Biochemist: The target is a tail assembly chaperone from Pseudomonas putida, or possibly one domain of it, and the binder is a nanobody.

Target sequence: MRYFKEPETGQIFAYEDETEDSVILPQLVLLTQAEVDDLLSKKHRDEQMGREAVWVAAEMAVVADQLLMHEDGDDMAVTTPEAWKDYRKALRRWVEGAEFFPNQEHRPVRPV

Starting nanobody: EVQLQASGGGLVQAGGSLRLSCAASGSNVVLYRAAWYRQSPGKERELVAKSAFGKTYYADSVKGRFTISNDAAKNTVDLQMNSLKPEDTAVYYCNAIVIYGDDGKVRRADVWGQGTQVTVSS

Folding the sequences together gives this model.
């Protein structure tokens, strides 16, 4: 796999090694190995952060439903409103900059 | 747009088993409040099984025979159907709330799959 950068936009293109040079736009600049390593590291970090944001949003939806069930006296509600509110606070803080973020093993844990 | 794809239907003899699977398109998705419905010709769509908040619900007609389960690693919700009967013949639809990433933003959609035919012969 060879990685190239469009110098005006910064857009990254990836071509399999078997790709004919004639299909590669001539203005593209081949990345060095150090640049490739940095690119892939950043991509991995961004994917981790995006994964955590989607997970938090899903958990926030669960919290919102549980708090409404508690308010309504619905017997599908579990634990306590206070436990769900504490969990919601922890979820809000599960962002870039938080200790151990984005390590999934350190995600806030649903109240039991 | 995010889509749900239901699969695993087919023709089976009474007493047999099938496993239906419902998968969201795309990467970085989470399914929540997943459910399976079914519809026979000339009838209204009915809830078969629902999974939400660690609880499951089953229609009385399928209790003890069907099991709904989630696979977070595959982002699927499955319906294991055992001891199938001719009256289980229907198109089965999955429905879920899908939380997904789109252009650096988190989005939410209530999504229906197109359905998969289950036919149980006597």
């Amino acid at each position: 796999m060879r990685y190239f950068k469009e110098p005006e936009t910064g857009q990254i293109f990836a071509y399999e090694d078997e790709t004919e040079d004639s299909v590669i736009l001539p203005q593209l600049v081949l990345l060095t190995q150090a640049e490739v390593d940095d690119l892939l590291s950043k991509k991995h970090r961004d994917e981790q952060m995006g994964r955590e944001a989607v997970w938090v949003a899903a958990e926030m939806a669960v919290v919102a439903d549980q708090l409404l069930m508690h308010e309504d006296g619905d017997d599908m509600a579990v634990t306590t409103p206070e436990a769900w509110k504490d969990y919601r606070k922890a979820l809000r803080r599960w962002v870039e900059g938080a200790e151990f973020f984005p390590n999934q093993e350190h995600r806030p844990v649903r109240p039991v | 747009e995010v889509q749900l794809q239901a699969s695993g239907g087919g023709l089976v003899q009474a007493g047999g088993s099938l496993r239906l699977s419902c998968a969201a398109s795309g990467s970085n998705v989470v399914l929540y409040r997943a459910a399976w419905y079914r519809q026979s010709p000339g009838k209204e769509r009915e809830l078969v099984a629902k999974s939400a908040f660690g609880k499951t619900y089953y229609a009385d007609s399928v209790k003890g025979r069907f099991t709904i389960s989630n696979d977070a690693a595959k982002n699927t919700v499955d319906l294991q159907m055992n001891s199938l009967k001719p009256e289980d013949t229907a198109v089965y639809y999955c429905n879920a709330i899908v939380i997904y990433g789109d252009d650096g933003k988190v989005r939410r959609a209530d999504v229906w799959g197109q359905g998969t035919q289950v036919t149980v012969s006597s």

Where is the site?

Structural biologist: Mainly on a helical stretch of the target from R51 to Q66, with W84 and the loop residues M76, V78, R110 and V112 nearby. Numbering is sequential along each chain, with no antibody scheme. The structures and outcomes are all computed, so experiments could tell a different story.

Biochemist: The first candidate changes Y to F at position 32, in CDR1. The tyrosine rests against the target's A61 and V62 and hydrogen-bonds to D65. What happens?

Structural biologist: The change is predicted to be tolerated, with no clear gain, so the start remains the running best. Phenylalanine keeps A61 and V62 but cannot make the hydrogen bond, which suggests the hydroxyl adds little.

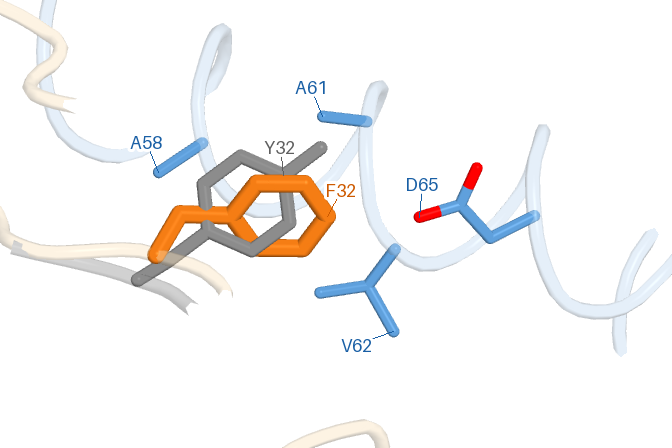
Y to F at position 32, near A58, A61, V62 and D65, with the old side chain gray, the new one orange and target residues blue. Here and below, any dashes link polar atoms that lie close in one sampled model; a bond that most other predictions lack is treated as absent in the text.

Biochemist: What about N to I at position 28 with R to Q at position 33, both in CDR1? The asparagine hydrogen-bonds to the backbone of target G50 and touches V54, while the arginine forms a salt bridge with D65.

Structural biologist: Computed binding goes down, and the pair is dropped. Neither new residue holds a steady contact, and the pose shifts, bringing binder V29 onto the helix. Losing polar anchors probably lets the nanobody slide, though either change could be responsible.

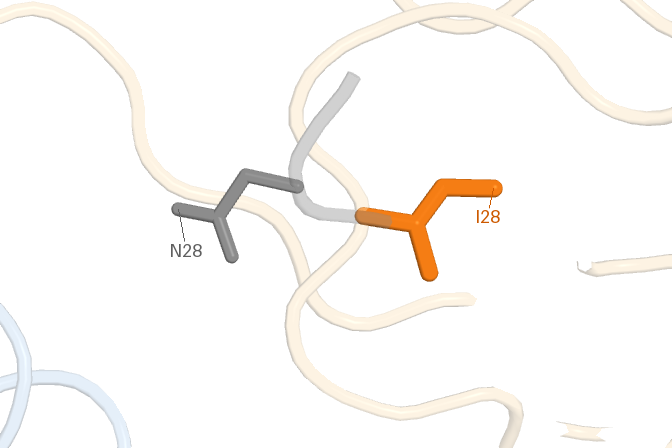
N to I at position 28, with the old binder laid onto the new pose and no target residue close enough to draw.

Biochemist: And V to I at position 30, in CDR1, with K to I at position 55, in CDR2? The valine lies against target V54 and A58. The lysine touches M76 and hydrogen-bonds to the backbone of D75 and M76.

Structural biologist: This candidate ranks about level, so neither change is kept. Binder I30 adds target W55, while I55 keeps M76 without the hydrogen bonds. A gain may offset a loss, or both may be minor.

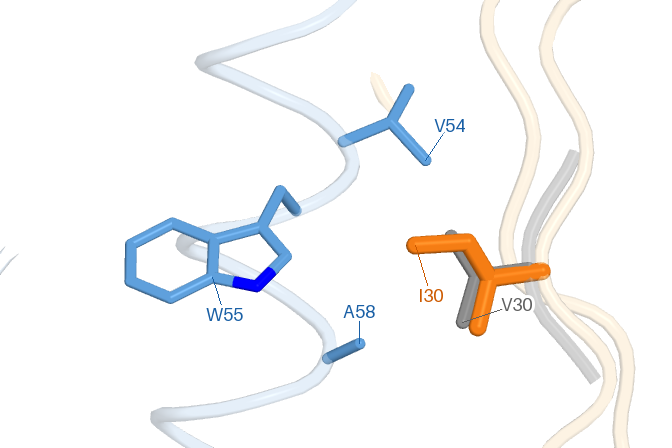
V to I at position 30, beside target V54, W55 and A58.

Biochemist: In CDR3, Y100 only grazes target V54. How does Y to I at position 100 fare?

Structural biologist: It is predicted to be severely damaging and is set aside. No reliable binding pose emerges. So slight a contact doesn't explain that; perhaps the tyrosine supports the shape of CDR3.

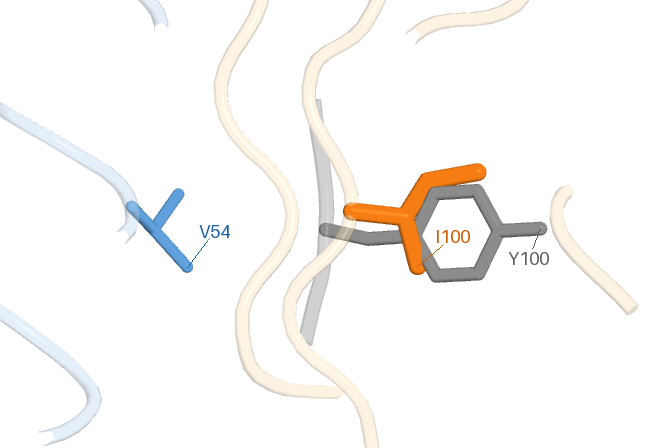
Y to I at position 100, near target V54.

Biochemist: Take F to I at position 53, in CDR2, where the ring lies against target V62, D65 and M69.

Structural biologist: That is predicted to strengthen binding, and it becomes the running best. Isoleucine keeps only V62, while binder K55 gains a salt bridge with target D75. A more compact hydrophobic side chain may let CDR2 settle better against the target.

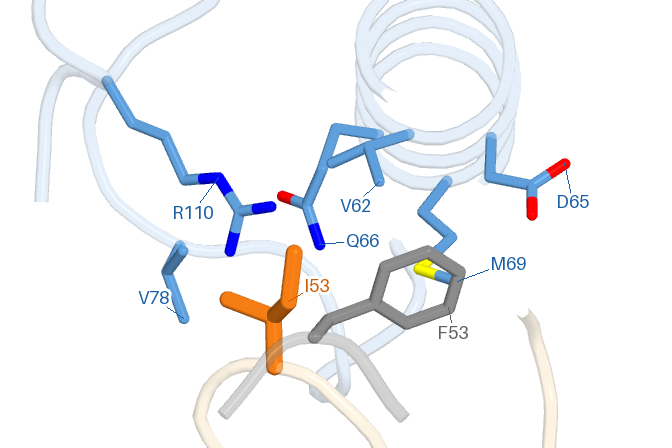
F to I at position 53, among target V62, D65, Q66, M69, V78 and R110.

Biochemist: On that background, what does Y to F at position 32 do? The tyrosine now touches target A61 and V62 and hydrogen-bonds to D65 and the A61 backbone.

Structural biologist: Here it is predicted to be advantageous, and F32 joins I53 in the running best. The ring lies against A61, V62 and D65 without hydrogen bonds. Burying a hydroxyl costs its bonds to water, and with I53 present that may no longer pay. A change's value can depend on its neighbors.

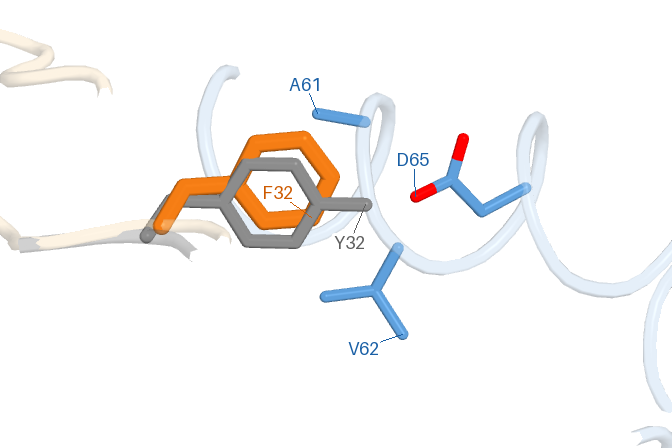
Y to F at position 32, beside target A61, V62 and D65.

Biochemist: The binder's G54, in CDR2, just brushes target V78. What about G to P at position 54?

Structural biologist: It is predicted to destabilize the complex, so glycine stays. Proline makes fuller contact with V78, but it also restricts the backbone, and this loop may need a shape that glycine adopts more easily.

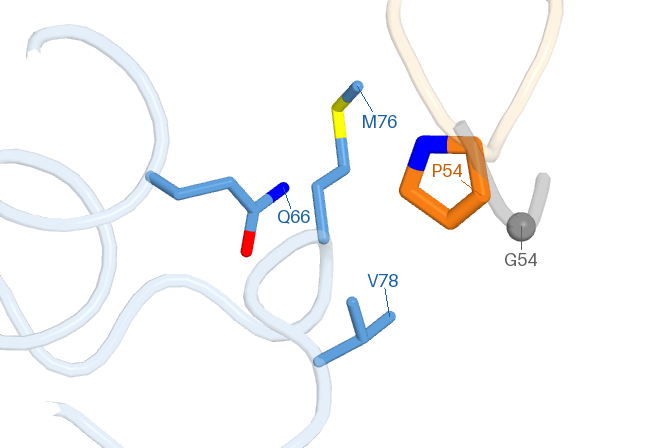
G to P at position 54, near target Q66, M76 and V78.

Biochemist: Suppose we change F to L at position 32, where the ring covers target A61, V62 and D65.

Structural biologist: The candidate ranks lower, and phenylalanine stays. Leucine touches A58 instead, and binder I99 trades target A57 for V54. Being hydrophobic seems insufficient here; a broad, flat ring probably covers this part of the helix better.

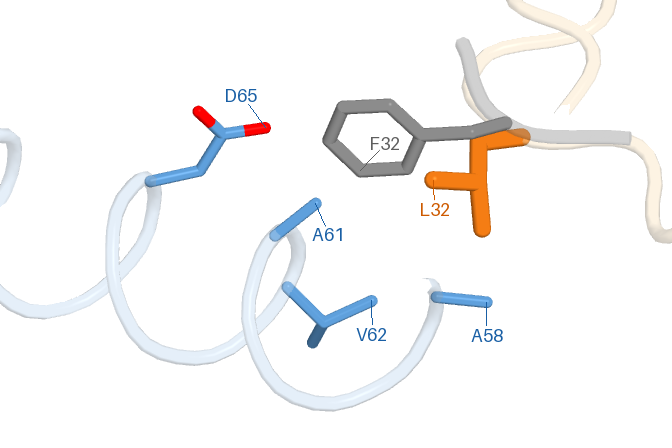
F to L at position 32, alongside target A58, A61, V62 and D65.

Biochemist: And V to R at position 29, a CDR1 residue in marginal contact with target V54?

Structural biologist: Computed binding hardly moves, and the running best stands. Arginine finds no lasting partner, so it probably points into solvent.

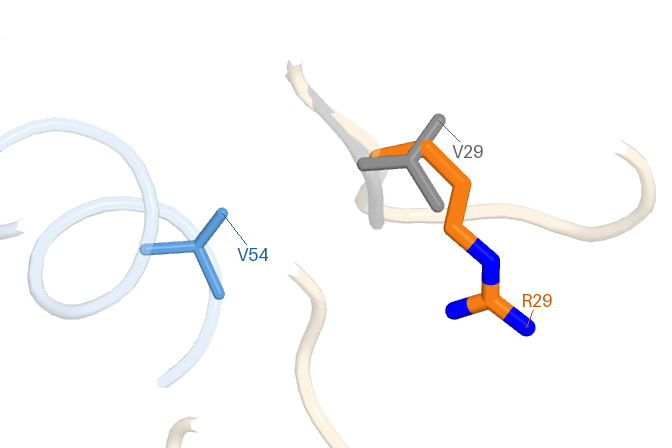
V to R at position 29, near target V54.

Biochemist: Another candidate combines N to I at position 28 with I to Y at position 53. The asparagine contacts target V54 and the G50 backbone, and the isoleucine touches V62.

Structural biologist: Together they are predicted to weaken binding greatly, and both are discarded. Binder I28 has no steady contact, while Y53 reaches V62, Q66, M69 and V78 and hydrogen-bonds to D65. The pose shifts, pulling binder V30, F32 and I99 off target A58, A61 and A57, respectively. The tyrosine's contacts may come at the expense of the helix, but this pair cannot assign blame.

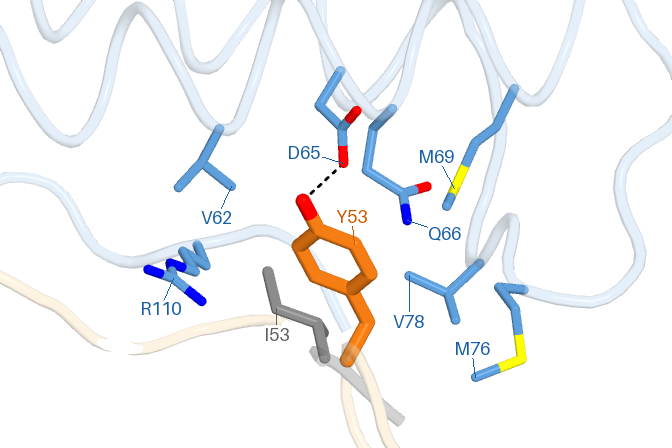
I to Y at position 53, among target V62, D65, Q66, M69, M76, V78 and R110.

Biochemist: What does N to I at position 28 do alone, starting from those same G50 and V54 contacts?

Structural biologist: Computed binding falls sharply, so asparagine stays. Isoleucine touches target R51 and V54 but cannot hydrogen-bond to G50. A small polar residue probably suits this charged neighborhood better. The previous result could therefore arise without any harm from the tyrosine.

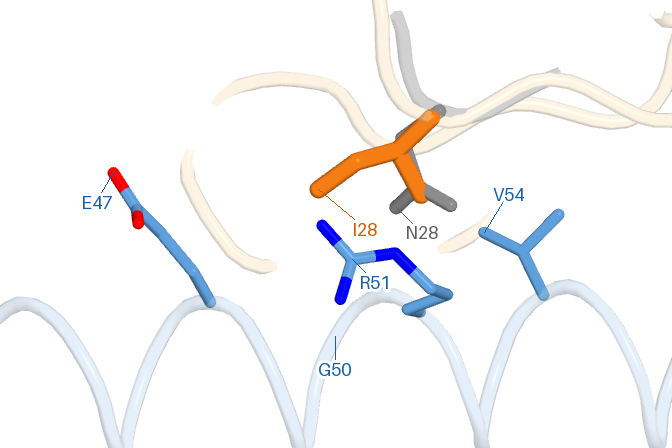
N to I at position 28, near target E47, G50, R51 and V54.

Biochemist: Consider N to D at position 28 with I to F at position 99, in CDR3. The asparagine has its G50 and V54 contacts, and the isoleucine lies on target A57 and A58.

Structural biologist: The pair is predicted to stabilize the complex, and both enter the running best. Binder D28 sits against R51, F99 extends to A61, and I53 gains target W84. Aspartate may suit the arginine's positive charge, though no salt bridge appears, and small alanines leave room for a ring. Neither change can take the credit alone.

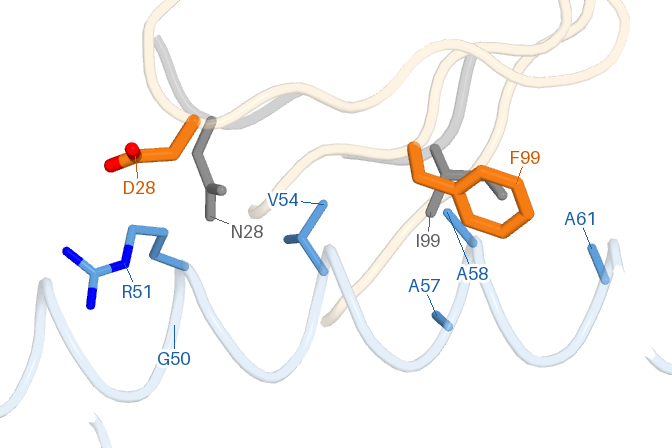
I to F at position 99 and N to D at position 28, with target G50, R51, V54, A57, A58 and A61.

Biochemist: In CDR3, G101 skims target V54. What comes of G to L at position 101?

Structural biologist: It is predicted to be tolerated, without benefit, and is not carried forward. Leucine rests on G50 and V54, but these contacts may be too exposed to add much.

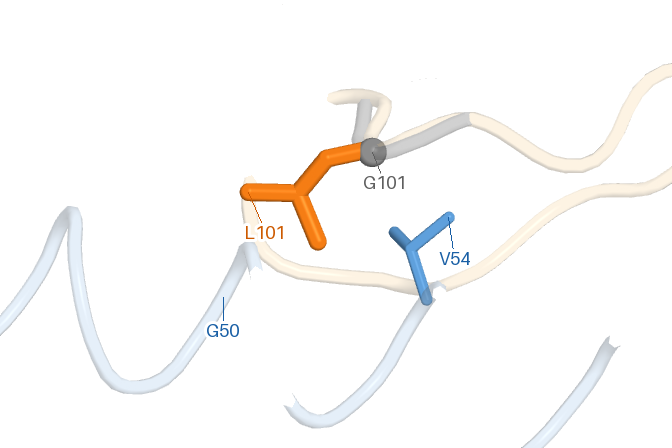
G to L at position 101, beside target G50 and V54.

Biochemist: How about F to V at position 32 with Y to D at position 100? The phenylalanine covers target A61, V62 and D65, and the tyrosine grazes V54.

Structural biologist: This candidate ranks far lower and is dropped. Valine keeps only V62, aspartate has no stable contact, and the pose shifts. CDR2 gains contacts around target M76, while binder D28, I53 and F99 lose R51, W84 and A57, respectively. Removing either ring is costly in other candidates, so both changes may contribute.

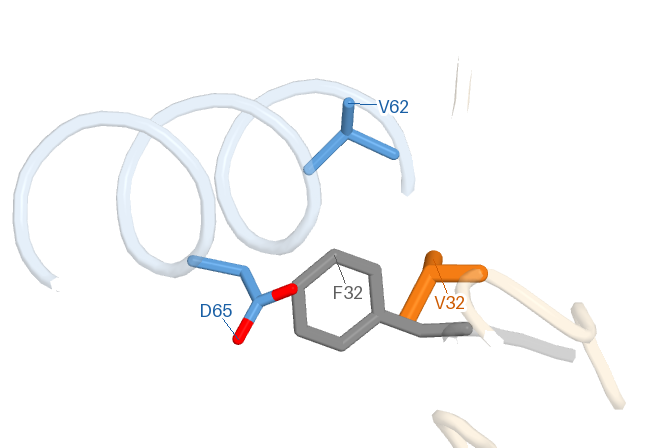
F to V at position 32, near target V62 and D65, with the old binder laid onto the new pose.

Biochemist: And G to P at position 101, given the glycine's faint contact with target V54?

Structural biologist: Computed binding is essentially unchanged, and glycine stays. Proline sits against V54. With leucine also accepted, this position seems undemanding about both bulk and flexibility.

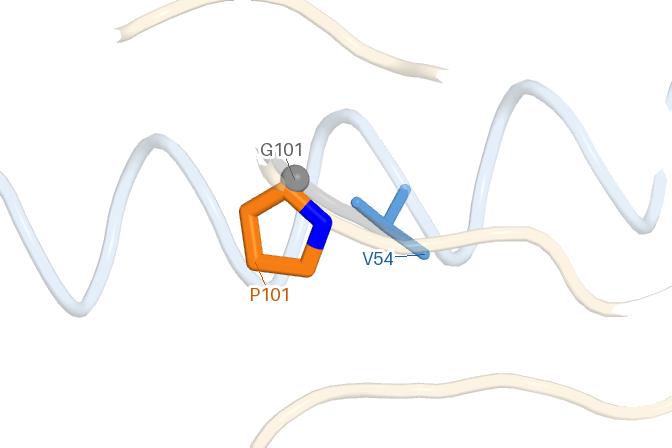
G to P at position 101, next to target V54.

Biochemist: Binder K55 now only brushes target M76. What does K to I at position 55 do by itself?

Structural biologist: It is predicted to weaken binding, so lysine is retained. Isoleucine leans on M76, but binder F32 loses D65 and I53 loses V112. The branched side chain may nudge its neighbors out of place. Its earlier neutral result involves a different background and a partner change, either of which could mask a cost.

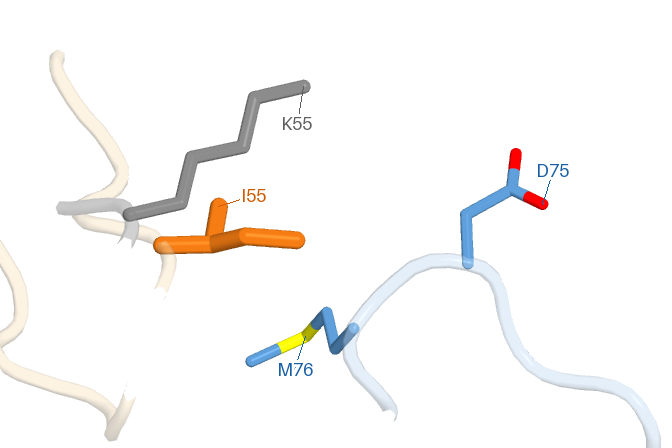
K to I at position 55, near target D75 and M76.

Biochemist: What about V to A at position 30, which lies against target V54 and A58?

Structural biologist: The candidate ranks about the same, leaving valine in place. Alanine scarcely reaches either residue, so these contacts probably contribute little.

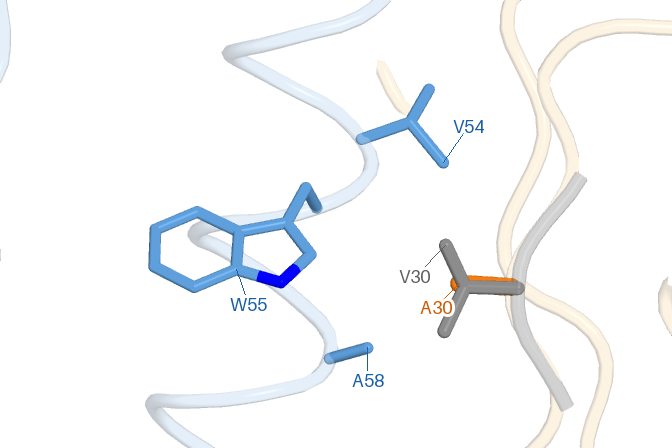
V to A at position 30, beside target V54, W55 and A58.

Biochemist: Then D to I at position 28, where aspartate sits against target R51?

Structural biologist: That is predicted to be damaging, and aspartate stays. Isoleucine touches G50, R51 and V54, yet binder F32 loses D65 and I53 loses W84 and V112. Again a polar residue seems to suit this spot, perhaps by keeping the wider interface aligned.

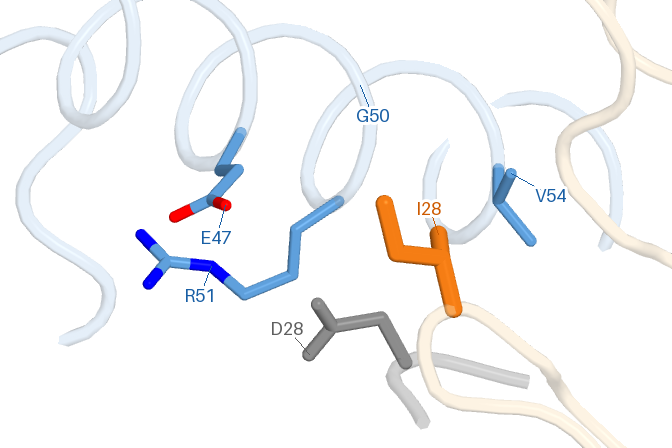
D to I at position 28, near target E47, G50, R51 and V54.

Biochemist: And I to V at position 53, whose side chain now meets target V62, W84 and V112?

Structural biologist: It is predicted to be tolerated, with no advantage, so isoleucine remains. Valine keeps W84 and V112 but loses V62, while binder K55 gains a hydrogen bond to the D75 backbone. Either compact, branched side chain seems to fit.

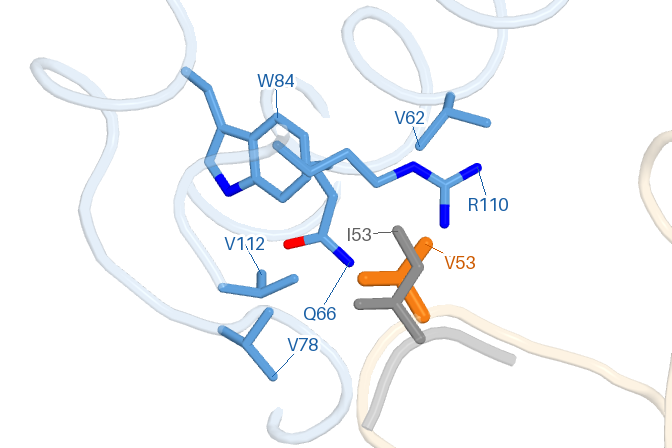
I to V at position 53, among target V62, Q66, V78, W84, R110 and V112.

Biochemist: Which design comes out best overall?

Structural biologist: The one with N to D at position 28, Y to F at position 32, F to I at position 53 and I to F at position 99. It ranks far higher than the start, and its interface is predicted with confidence.

Final nanobody: EVQLQASGGGLVQAGGSLRLSCAASGSDVVLFRAAWYRQSPGKERELVAKSAIGKTYYADSVKGRFTISNDAAKNTVDLQMNSLKPEDTAVYYCNAIVFYGDDGKVRRADVWGQGTQVTVSS

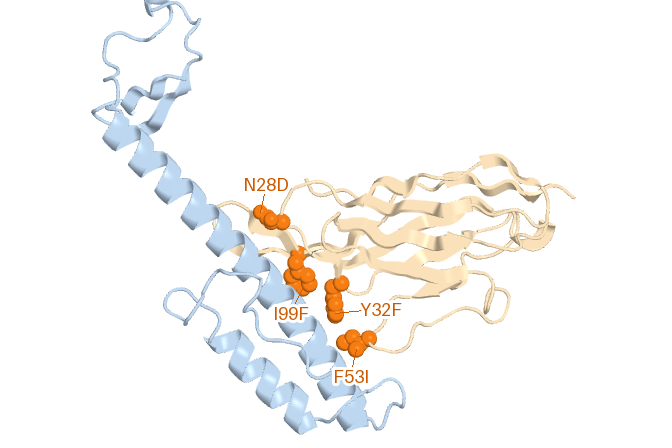
The whole final complex, with the target pale blue, the binder pale orange and side chains that differ from the start as orange spheres.

Biochemist: So what does this target want from a binder?

Structural biologist: The predictions favor nonpolar cover along its helix, flanked by polar residues. Binder F32 lies over target A61, V62 and D65, and F99 over A57, A58 and A61, although F99 is only assessed together with D28. Position 53 suits a compact, branched hydrophobic residue facing V62, W84 and V112. Position 28 favors aspartate or asparagine near R51. Binder R33 keeps its salt bridge to D65 and V106 touches target A53 and V54, but neither is varied alone.

On the binder, the predictions argue against isoleucine at 28 or 55, small or aliphatic replacements for the ring at 32, proline at 54, and replacing Y100 despite its faint contact. Positions 29, 30 and 101 look permissive, and extra contacts there bring no predicted gain.